Substitutions in an antibody Fv modelled against FabZ

The target was bacterial 3-hydroxyacyl-[acyl-carrier-protein] dehydratase FabZ.

Target sequence (residues cited without a prefix): MSKVMLDSTAIQKIIPHRYPMLLIDRVEELVPGEMAVAKRNVTINEAVFNGHFPNNPVLPGALIVESLAQTGAVALLSQEDFKGKTAYFGGIESAEFRKVVRPGDTMRLEVHLEKVRGHIGLGKGVATVDGKRACTAELTFFID

Starting Fv (heavy chain H: and light chain L:, each numbered sequentially): VH: EVTLKESGPALVKPTQTLTLTCTFSGFSLPYSSPHVGWIRQPPGKALEWLANIDGDDDKHYNPSLKNRLTISKDTSKNQVVLTMTNMDPVDTATYYCARIEFGVFGVWGQGTMVTVSS VL: DIQMTQSPSSLSASVGDRVTITCLASEDIYPDLAWYQQKPGKAPKLLIYAAKILHNGVPSRFSGSGSGTDYTLTISSLQPEDFATYYCQQSYENVLTFGGGTKVEIK

In silico complex, binder last:
Amino acid sequence: MSKVMLDSTAIQKIIPHRYPMLLIDRVEELVPGEMAVAKRNVTINEAVFNGHFPNNPVLPGALIVESLAQTGAVALLSQEDFKGKTAYFGGIESAEFRKVVRPGDTMRLEVHLEKVRGHIGLGKGVATVDGKRACTAELTFFID
Amino acid sequence: EVTLKESGPALVKPTQTLTLTCTFSGFSLPYSSPHVGWIRQPPGKALEWLANIDGDDDKHYNPSLKNRLTISKDTSKNQVVLTMTNMDPVDTATYYCARIEFGVFGVWGQGTMVTVSS
Amino acid sequence: DIQMTQSPSSLSASVGDRVTITCLASEDIYPDLAWYQQKPGKAPKLLIYAAKILHNGVPSRFSGSGSGTDYTLTISSLQPEDFATYYCQQSYENVLTFGGGTKVEIK
């Protein structure tokens, strides 16, 4: 039996992000309200590499954090009680970067949610490439 | 919520092969392939890492035990399997499986005691 | 392999005390360090990862610090449920290693 995952079409039924801001390609693990694991393939075709940087393509750290945020949004908005709601960034409590991410890399994006208090969600996430840490982040989501 | 449970024999004779199964549940997607590791603890002693298997089937082993260990995954059964050959009384321990989160062991099974004696 | 040296091996403390446990790595682990709590007869429980980040559900009285080779777990005000054995573990390399453990006992 093959591993079941959410493809980009299924992800779009959960979160409102669309091209060019939908940054996660598939979801491989999901526990609604608790956690999700997503993958993002970073390719040379992405427009951001025209400007970041000429002759030295590097994925901006802000887009790594956004990829983690979208992964967290899948975990959060897959809950029945949150169906049809929108999760907005409330804040980035911390973000640290280590390994530089480049075209040809696949990011593994893992986010675990802490409890939701009213309209505020808190998530902790790590992005890795080839098992090495690229980003660690703590994120706040505003719901509704 | 993600849970893991170890199963296997409580008693093994010296030289036999130990087979342990970790059964996991709590994922909403069928046949999930989580990162899983195995750890053991002899009575009254420290934790010792044995092996890991990731979602892409990459495997890593404790170098001191590498020739004796095999880790594998059966995603259709939600299971990770560890085999350890040529068991010896010094291998008597509680064996745990755990889900790897952020590179560390975030969710542990309850453990299974394996005694190796004649 | 990266060796982890944990100290002290045991300590006695009273409820309300501030407790500090040290873990030394044989080489730089680029704060890829975890702390676990284990009560007798139970599986370990993750407390802290990346040296300083609390695992979800862990009380704020637990904190971690350190860099390079020197790492510390602190319990700011010891509670009755905190009497346990604590382990550090490096996750920088693919070969994972644990410290020897620190038993925290009632004084």
């Amino acid at each position: 039996m093959s591993k079941v995952m959410l493809d980009s079409t299924a992800i779009q039924k959960i979160i409102p992000h669309r091209y060019p801001m939908l940054l996660i390609d598939r979801v491989e693990e999901l526990v609604p309200g608790e956690m999700a694991v997503a993958k993002r393939n970073v390719t040379i075709n992405e427009a951001v590499f025209n400007g970041h940087f000429p002759n030295n393509p590097v994925l901006p750290g802000a887009l790594i954090v956004e990829s983690l945020a979208q992964t967290g949004a899948v975990a959060l908005l897959s809950q029945e009680d949150f169906k049809g709601k929108t999760a907005y960034f409330g804040g980035i409590e911390s973000a640290e970067f280590r390994k530089v991410v480049r075209p040809g890399d696949t990011m593994r994006l893992e986010v675990h949610l802490e409890k939701v208090r009213g309209h505020i969600g808190l998530g902790k996430g790590v992005a890795t490439v080839d098992g090495k840490r690229a980003c660690t982040a703590e994120l706040t989501f505003f719901i509704d | 919520e993600v849970t893991l449970k170890e199963s296997g024999p409580a008693l093994v004779k010296p030289t036999q092969t130990l087979t342990l199964t970790c059964t996991f549940s709590g994922f909403s997607l069928p046949y999930s392939s989580p990162h899983v590791g195995w750890i053991r603890q002899p009575p009254g002693k420290a934790l010792e890492w044995l092996a890991n298997i990731d979602g892409d089937d990459d495997k890593h082993y404790n170098p001191s035990l590498k020739n004796r260990l095999t880790i594998s995954k059966d995603t259709s059964k939600n299971q990770v399997v560890l085999t350890m050959t040529n068991m010896d009384p010094v291998d008597t321990a509680t064996y745990y499986c755990a889900r790897i989160e952020f590179g560390v062991f975030g969710v542990w099974g309850q453990g299974t005691m394996v005694t190796v004696s004649s | 392999d990266i060796q982890m040296t944990q100290s002290p091996s045991s300590l006695s403390a009273s409820v309300g005390d501030r407790v500090t446990i040290t873990c030394l790595a044989s080489e730089d682990i680029y704060p890829d360090l975890a702390w676990y709590q284990q009560k007798p007869g139970k599986a370990p429980k993750l407390l802290i990862y990346a040296a300083k980040i609390l695992h979800n559900g862990v009380p704020s009285r637990f904190s971690g610090s350190g860099s390079g080779t020197d790492y510390t777990l602190t319990i700011s005000s010891l509670q009755p449920e905190d009497f346990a054995t604590y382990y550090c573990q490096q996750s920088y390399e693919n070969v994972l290693t644990f410290g020897g453990g620190t038993k925290v006992e009632i004084k």

All structures and binding changes below were computed predictions rather than measurements.

(1) L:A50V enlarged a CDR-L2 alanine that only grazed Arg133. The variant's predicted affinity was higher than that of the starting design. L:Val50 packed against Arg133, and this closer fit probably outweighed the loss of a backbone hydrogen bond between L:Tyr30 and Arg98. The variant became the working design.

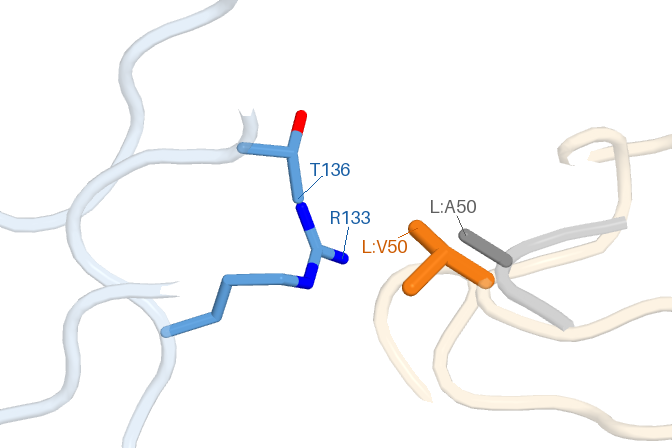
L:A50V beside Arg133 and Thr136, with the old side chain gray, the new one orange and target residues blue. Each close-up shows one of several predicted models, with close polar atoms joined by dashes; the text goes by what most predictions agree on, which may be fewer bonds.

(2) H:F102L/L:Y30D replaced two aromatic residues. In CDR-H3, H:Phe102 lay against Glu110, His112, Lys124, Gly125 and Val126, with a backbone hydrogen bond to Glu110. In CDR-L1, L:Tyr30 rested on Arg98 and made a backbone hydrogen bond to Arg133. With these substitutions, predicted association deteriorated sharply. The complex could not be modelled reliably, but leucine may have covered the target's strand surface less well than a flat ring.

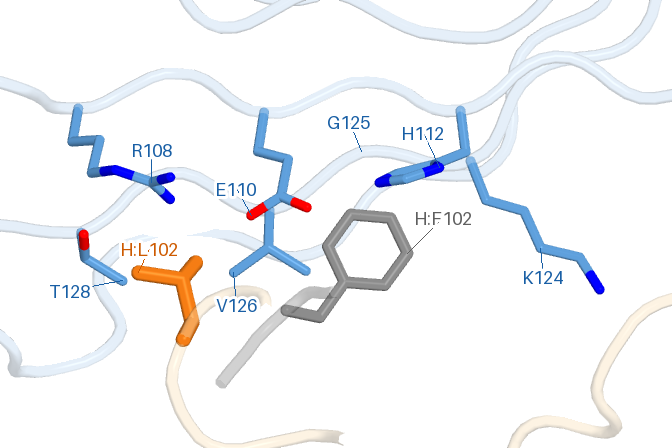
H:F102L laid onto the working design's pose, near Glu110, His112, Lys124, Gly125 and Val126.

(3) H:P30V/L:Y30D/L:P31D combined the same tyrosine substitution with the removal of two prolines: H:Pro30 in CDR-H1 brushed Val4, and L:Pro31 in CDR-L1 brushed Arg98 and Arg133. In the model, this variant looked like a better binder than the working design. L:Asp30 and L:Asp31 both formed salt bridges with Arg98, while H:Val30 still scarcely reached Val4. Charge complementarity was the likely benefit, although no substitution was tested alone. All three were carried forward.

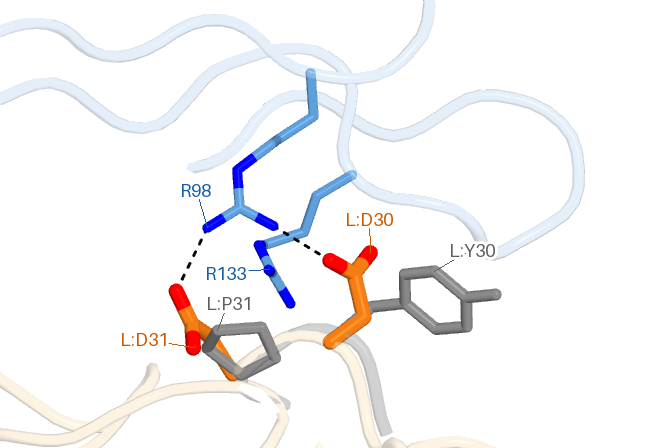
L:Y30D/L:P31D beside Arg98 and Arg133.

(4) H:R99K/L:V50A shortened a CDR-H3 arginine, by then paired with Glu34, and reverted the valine that contacted Arg133 and Thr136. The pair merited attention because it improved predicted binding. H:Lys99 formed a salt bridge with Glu29 instead, and L:Ala50 still reached Arg133. H:Phe27 gained contact with Glu29, H:His35 with Arg108, and L:Asp30 added a backbone hydrogen bond to Arg98, while H:Val2 left Val31. Lysine may have let the loops settle more favorably, but its effect was not isolated. Both substitutions entered the working design.

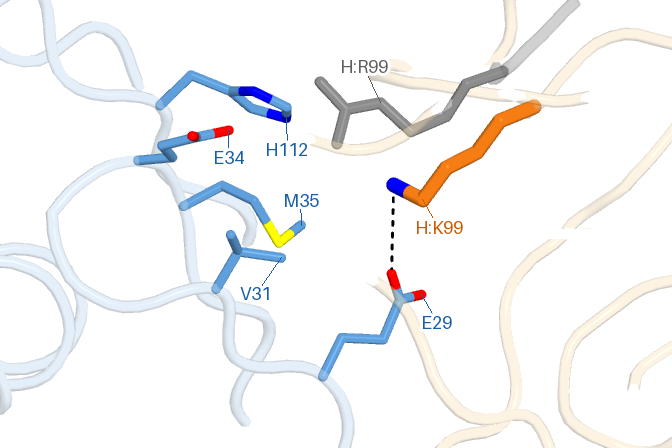
H:R99K among Glu29, Val31, Glu34, Met35 and His112.

(5) H:P34K replaced a CDR-H1 proline in marginal contact with Glu29. Predicted binding trailed far behind that of the working design. No dependable pose emerged, leaving no contacts to explain the result. The proline may have maintained a loop shape that mattered more than a possible new charge pair.

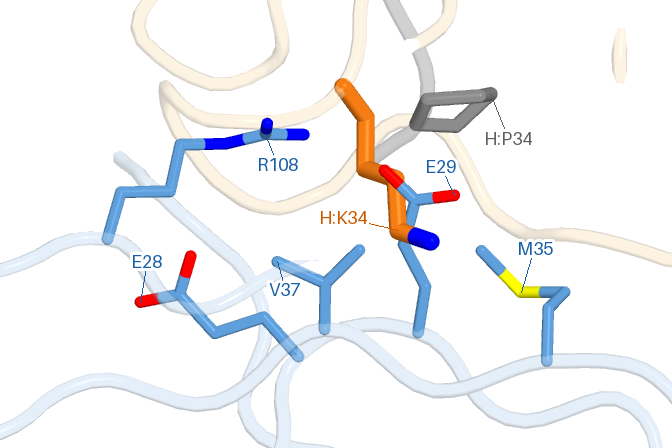
H:P34K laid onto the working design's pose, near Glu28, Glu29 and Arg108.

(6) H:D57Y/H:F102Y changed a CDR-H2 aspartate with no persistent target contact and added a hydroxyl to the ring lying on Glu110, His112, Gly125 and Val126. The substitutions appeared to impair modelled binding severely. H:Tyr102 hydrogen-bonded to the Lys124 backbone but no longer lay against Gly125, and H:His35 lost Arg108. New contacts of H:Tyr57 with Met1 and L:Tyr92 with Lys132 did not compensate. The hydroxyl possibly unseated the ring, though H:D57Y could also have contributed.

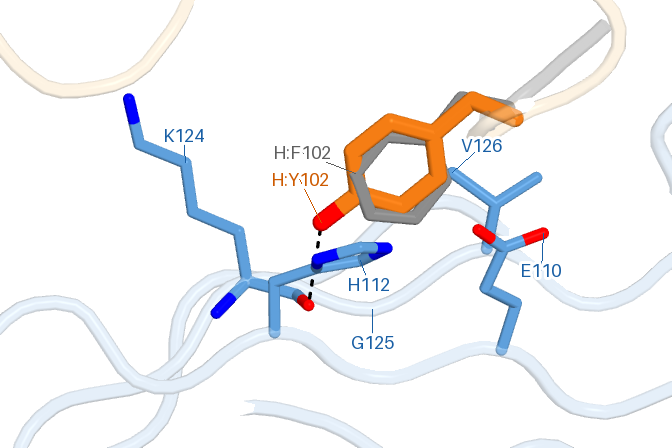
H:F102Y beside Glu110, His112, Lys124, Gly125 and Val126.

(7) H:D56N/H:F102M neutralized another CDR-H2 aspartate lacking a stable target partner and put a flexible side chain on the same His112 and Val126 surface. The variant's computed affinity was lower than that of the working design. H:Met102 kept the phenylalanine's contacts and added Lys124, but H:His35 lost Arg108 and L:Asp30 lost its backbone hydrogen bond to Arg98. Removal of either the rigid ring or the negative charge could have been responsible.

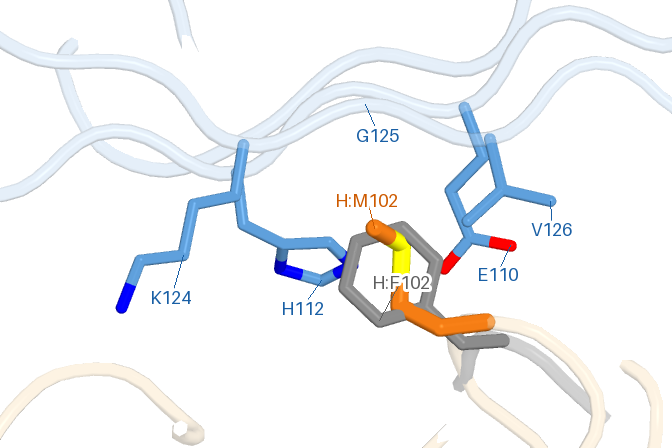
H:F102M beside Glu110, His112, Lys124, Gly125 and Val126.

(8) H:G55N/L:Y49L altered a CDR-H2 glycine without lasting target contact and a framework tyrosine that skimmed Lys124 and Val126. With this pair, modelled association deteriorated. H:Asn55 touched Glu28 and hydrogen-bonded to Glu29 and Arg108, and CDR-H1 gained hydrogen bonds to the target backbone. However, H:His35 lost Arg108, and L:Leu49 made no stable contact. The new polar interactions perhaps failed to repay these losses and the cost of shedding water.

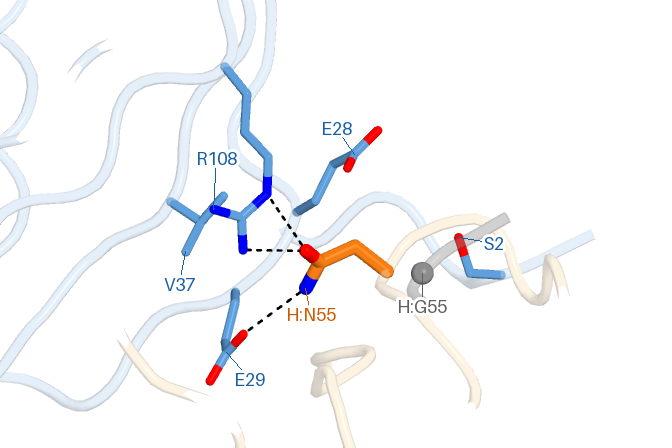
H:G55N near Glu28, Glu29, Val37 and Arg108.

(9) H:F102T/L:L54V/L:N56E exchanged the ring covering His112 and Val126 for a small polar side chain. It also changed two CDR-L2 residues: L:Leu54, which made a backbone hydrogen bond to Lys124, and L:Asn56, which rested on Glu114. The prediction indicated a far worse binder than the working design, with no reliable placement on FabZ. Lost aromatic packing and repulsion between L:Glu56 and Glu114 were both plausible causes.

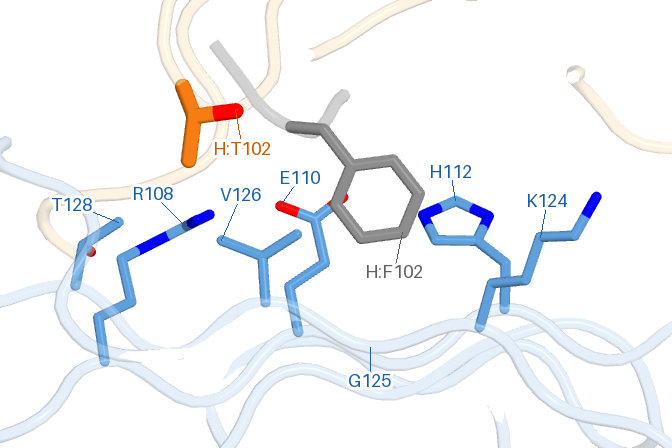
H:F102T laid onto the working design's pose, near Glu110, His112, Gly125 and Val126.

(10) H:Y31H/L:D32G/L:N56D replaced a CDR-H1 tyrosine lying on Met5, a CDR-L1 aspartate salt-bridged to Arg133, and the asparagine against Glu114. The combination was notable because it greatly impaired predicted binding. The Fv shifted, and none of the new residues held a target contact. The H:His35 contact with Arg108 and the L:Asp30 backbone hydrogen bond to Arg98 also disappeared. Losing the Arg133 salt bridge probably contributed, but the three effects could not be separated.

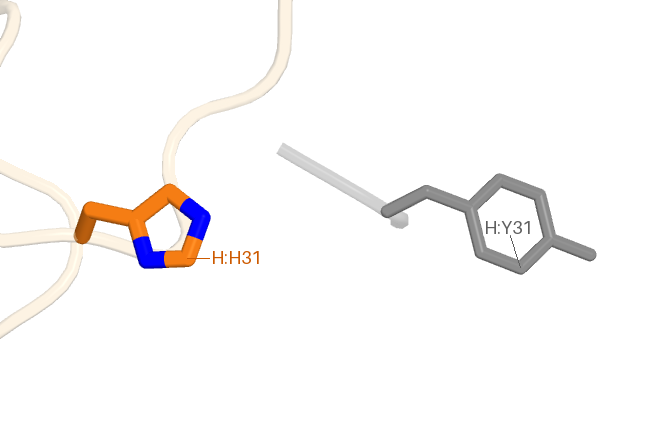
H:Y31H with the earlier binder laid onto the new pose and no target residue near enough to draw.

(11) H:L29I introduced a β-branched side chain at a CDR-H1 position that no longer touched the target consistently. Computed binding fell short of that of the working design. H:Ile29 reached Leu30 and Pro32, but H:Phe27 lost Glu29, suggesting that the added contacts came at the expense of the loop's fit.

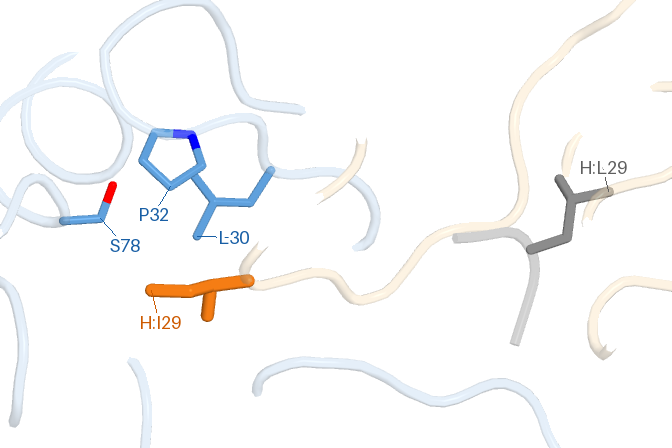
H:L29I near Leu30, Pro32 and Ser78, with the earlier binder laid onto the new pose.

(12) H:K99R/H:E101L/L:N56S changed the lysine paired with Glu29, a CDR-H3 glutamate lying against His112, and the asparagine on Glu114. The set appeared to weaken predicted binding substantially. H:Leu101 and L:Ser56 kept those partners, but the Fv moved and H:Arg99 merely brushed Val31, Glu34 and Met35. H:Phe27 lost Glu29 and H:His35 lost Arg108, although H:Phe102 gained Lys124. The missing salt bridge was consistent with a preference for lysine, without establishing it.

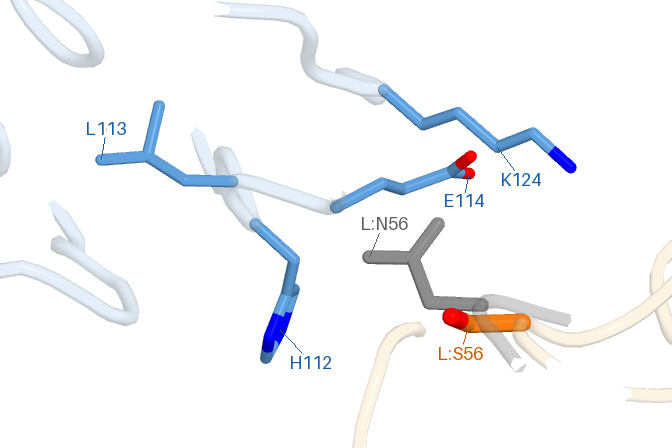
L:N56S near His112, Leu113, Glu114 and Lys124.

(13) H:D56T altered only the CDR-H2 aspartate, which had no regular target partner in the working design. The variant's predicted affinity was lower. Threonine made no stable contact either, so the contacts did not explain the outcome. An effect on loop shape or long-range electrostatics would fit both this result and variant 7.

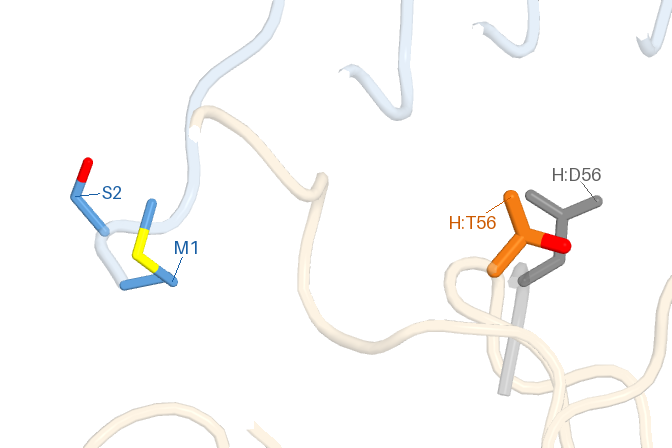
H:D56T near Met1 and Ser2.

(14) H:E101L/L:Y92R replaced the glutamate against His112 and a CDR-L3 tyrosine that grazed Lys132. With these substitutions, computed association deteriorated markedly. H:Leu101 stayed on His112, and H:Phe102 gained Lys124. L:Arg92 packed against Lys132 and made a backbone hydrogen bond to it, but brought two positive charges together. The three contacts gained by H:Phe27, H:His35 and L:Asp30 in variant 4 were lost. Repulsion was a plausible cause, as was removal of the glutamate, which variant 12 shared.

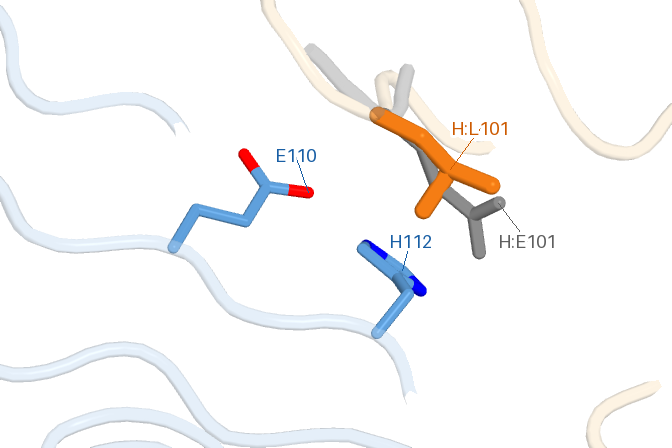
H:E101L beside Glu110 and His112.

Variant 4 was the best design overall, with predicted binding far better than at the start and a confidently modelled interface. It carried H:P30V/H:R99K/L:Y30D/L:P31D, with L:Ala50 restored.

Final sequence: VH: EVTLKESGPALVKPTQTLTLTCTFSGFSLVYSSPHVGWIRQPPGKALEWLANIDGDDDKHYNPSLKNRLTISKDTSKNQVVLTMTNMDPVDTATYYCAKIEFGVFGVWGQGTMVTVSS VL: DIQMTQSPSSLSASVGDRVTITCLASEDIDDDLAWYQQKPGKAPKLLIYAAKILHNGVPSRFSGSGSGTDYTLTISSLQPEDFATYYCQQSYENVLTFGGGTKVEIK

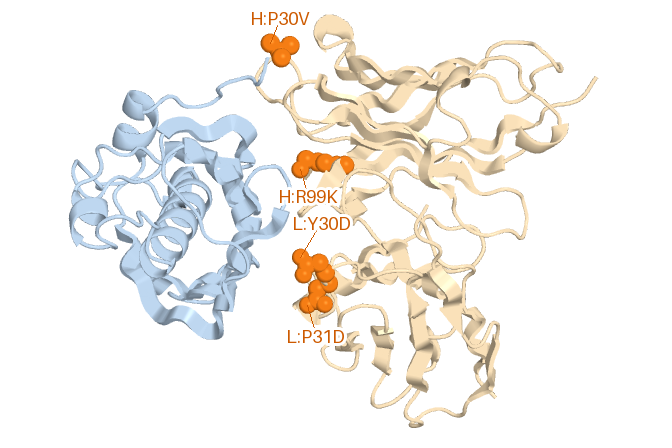
The final complex, with FabZ pale blue, the Fv pale orange and side chains that differ from the start as orange spheres.

The predictions favored a binder that combined aromatic packing with matched charges. H:Phe102 covered the strand surface formed by Glu110, His112, Gly125 and Val126; variants with leucine, tyrosine, methionine or threonine there all fared worse, although each carried other substitutions. The target's Arg98 and Arg133 were well served by acidic side chains, supplied by L:Asp30, L:Asp31 and L:Asp32, while Glu29 and Glu96 paired with H:Lys99 and L:Lys52, respectively. Supporting contacts included H:Phe27 on Glu29 and Val31, H:His35 on Arg108, and H:Glu101 on His112. The predictions also favored keeping H:Leu29, H:Pro34 and H:Asp56 despite their scant direct contact. They argued, more tentatively, against placing like charges beside Lys132 or Glu114, and against adding peripheral contacts at the cost of established ones.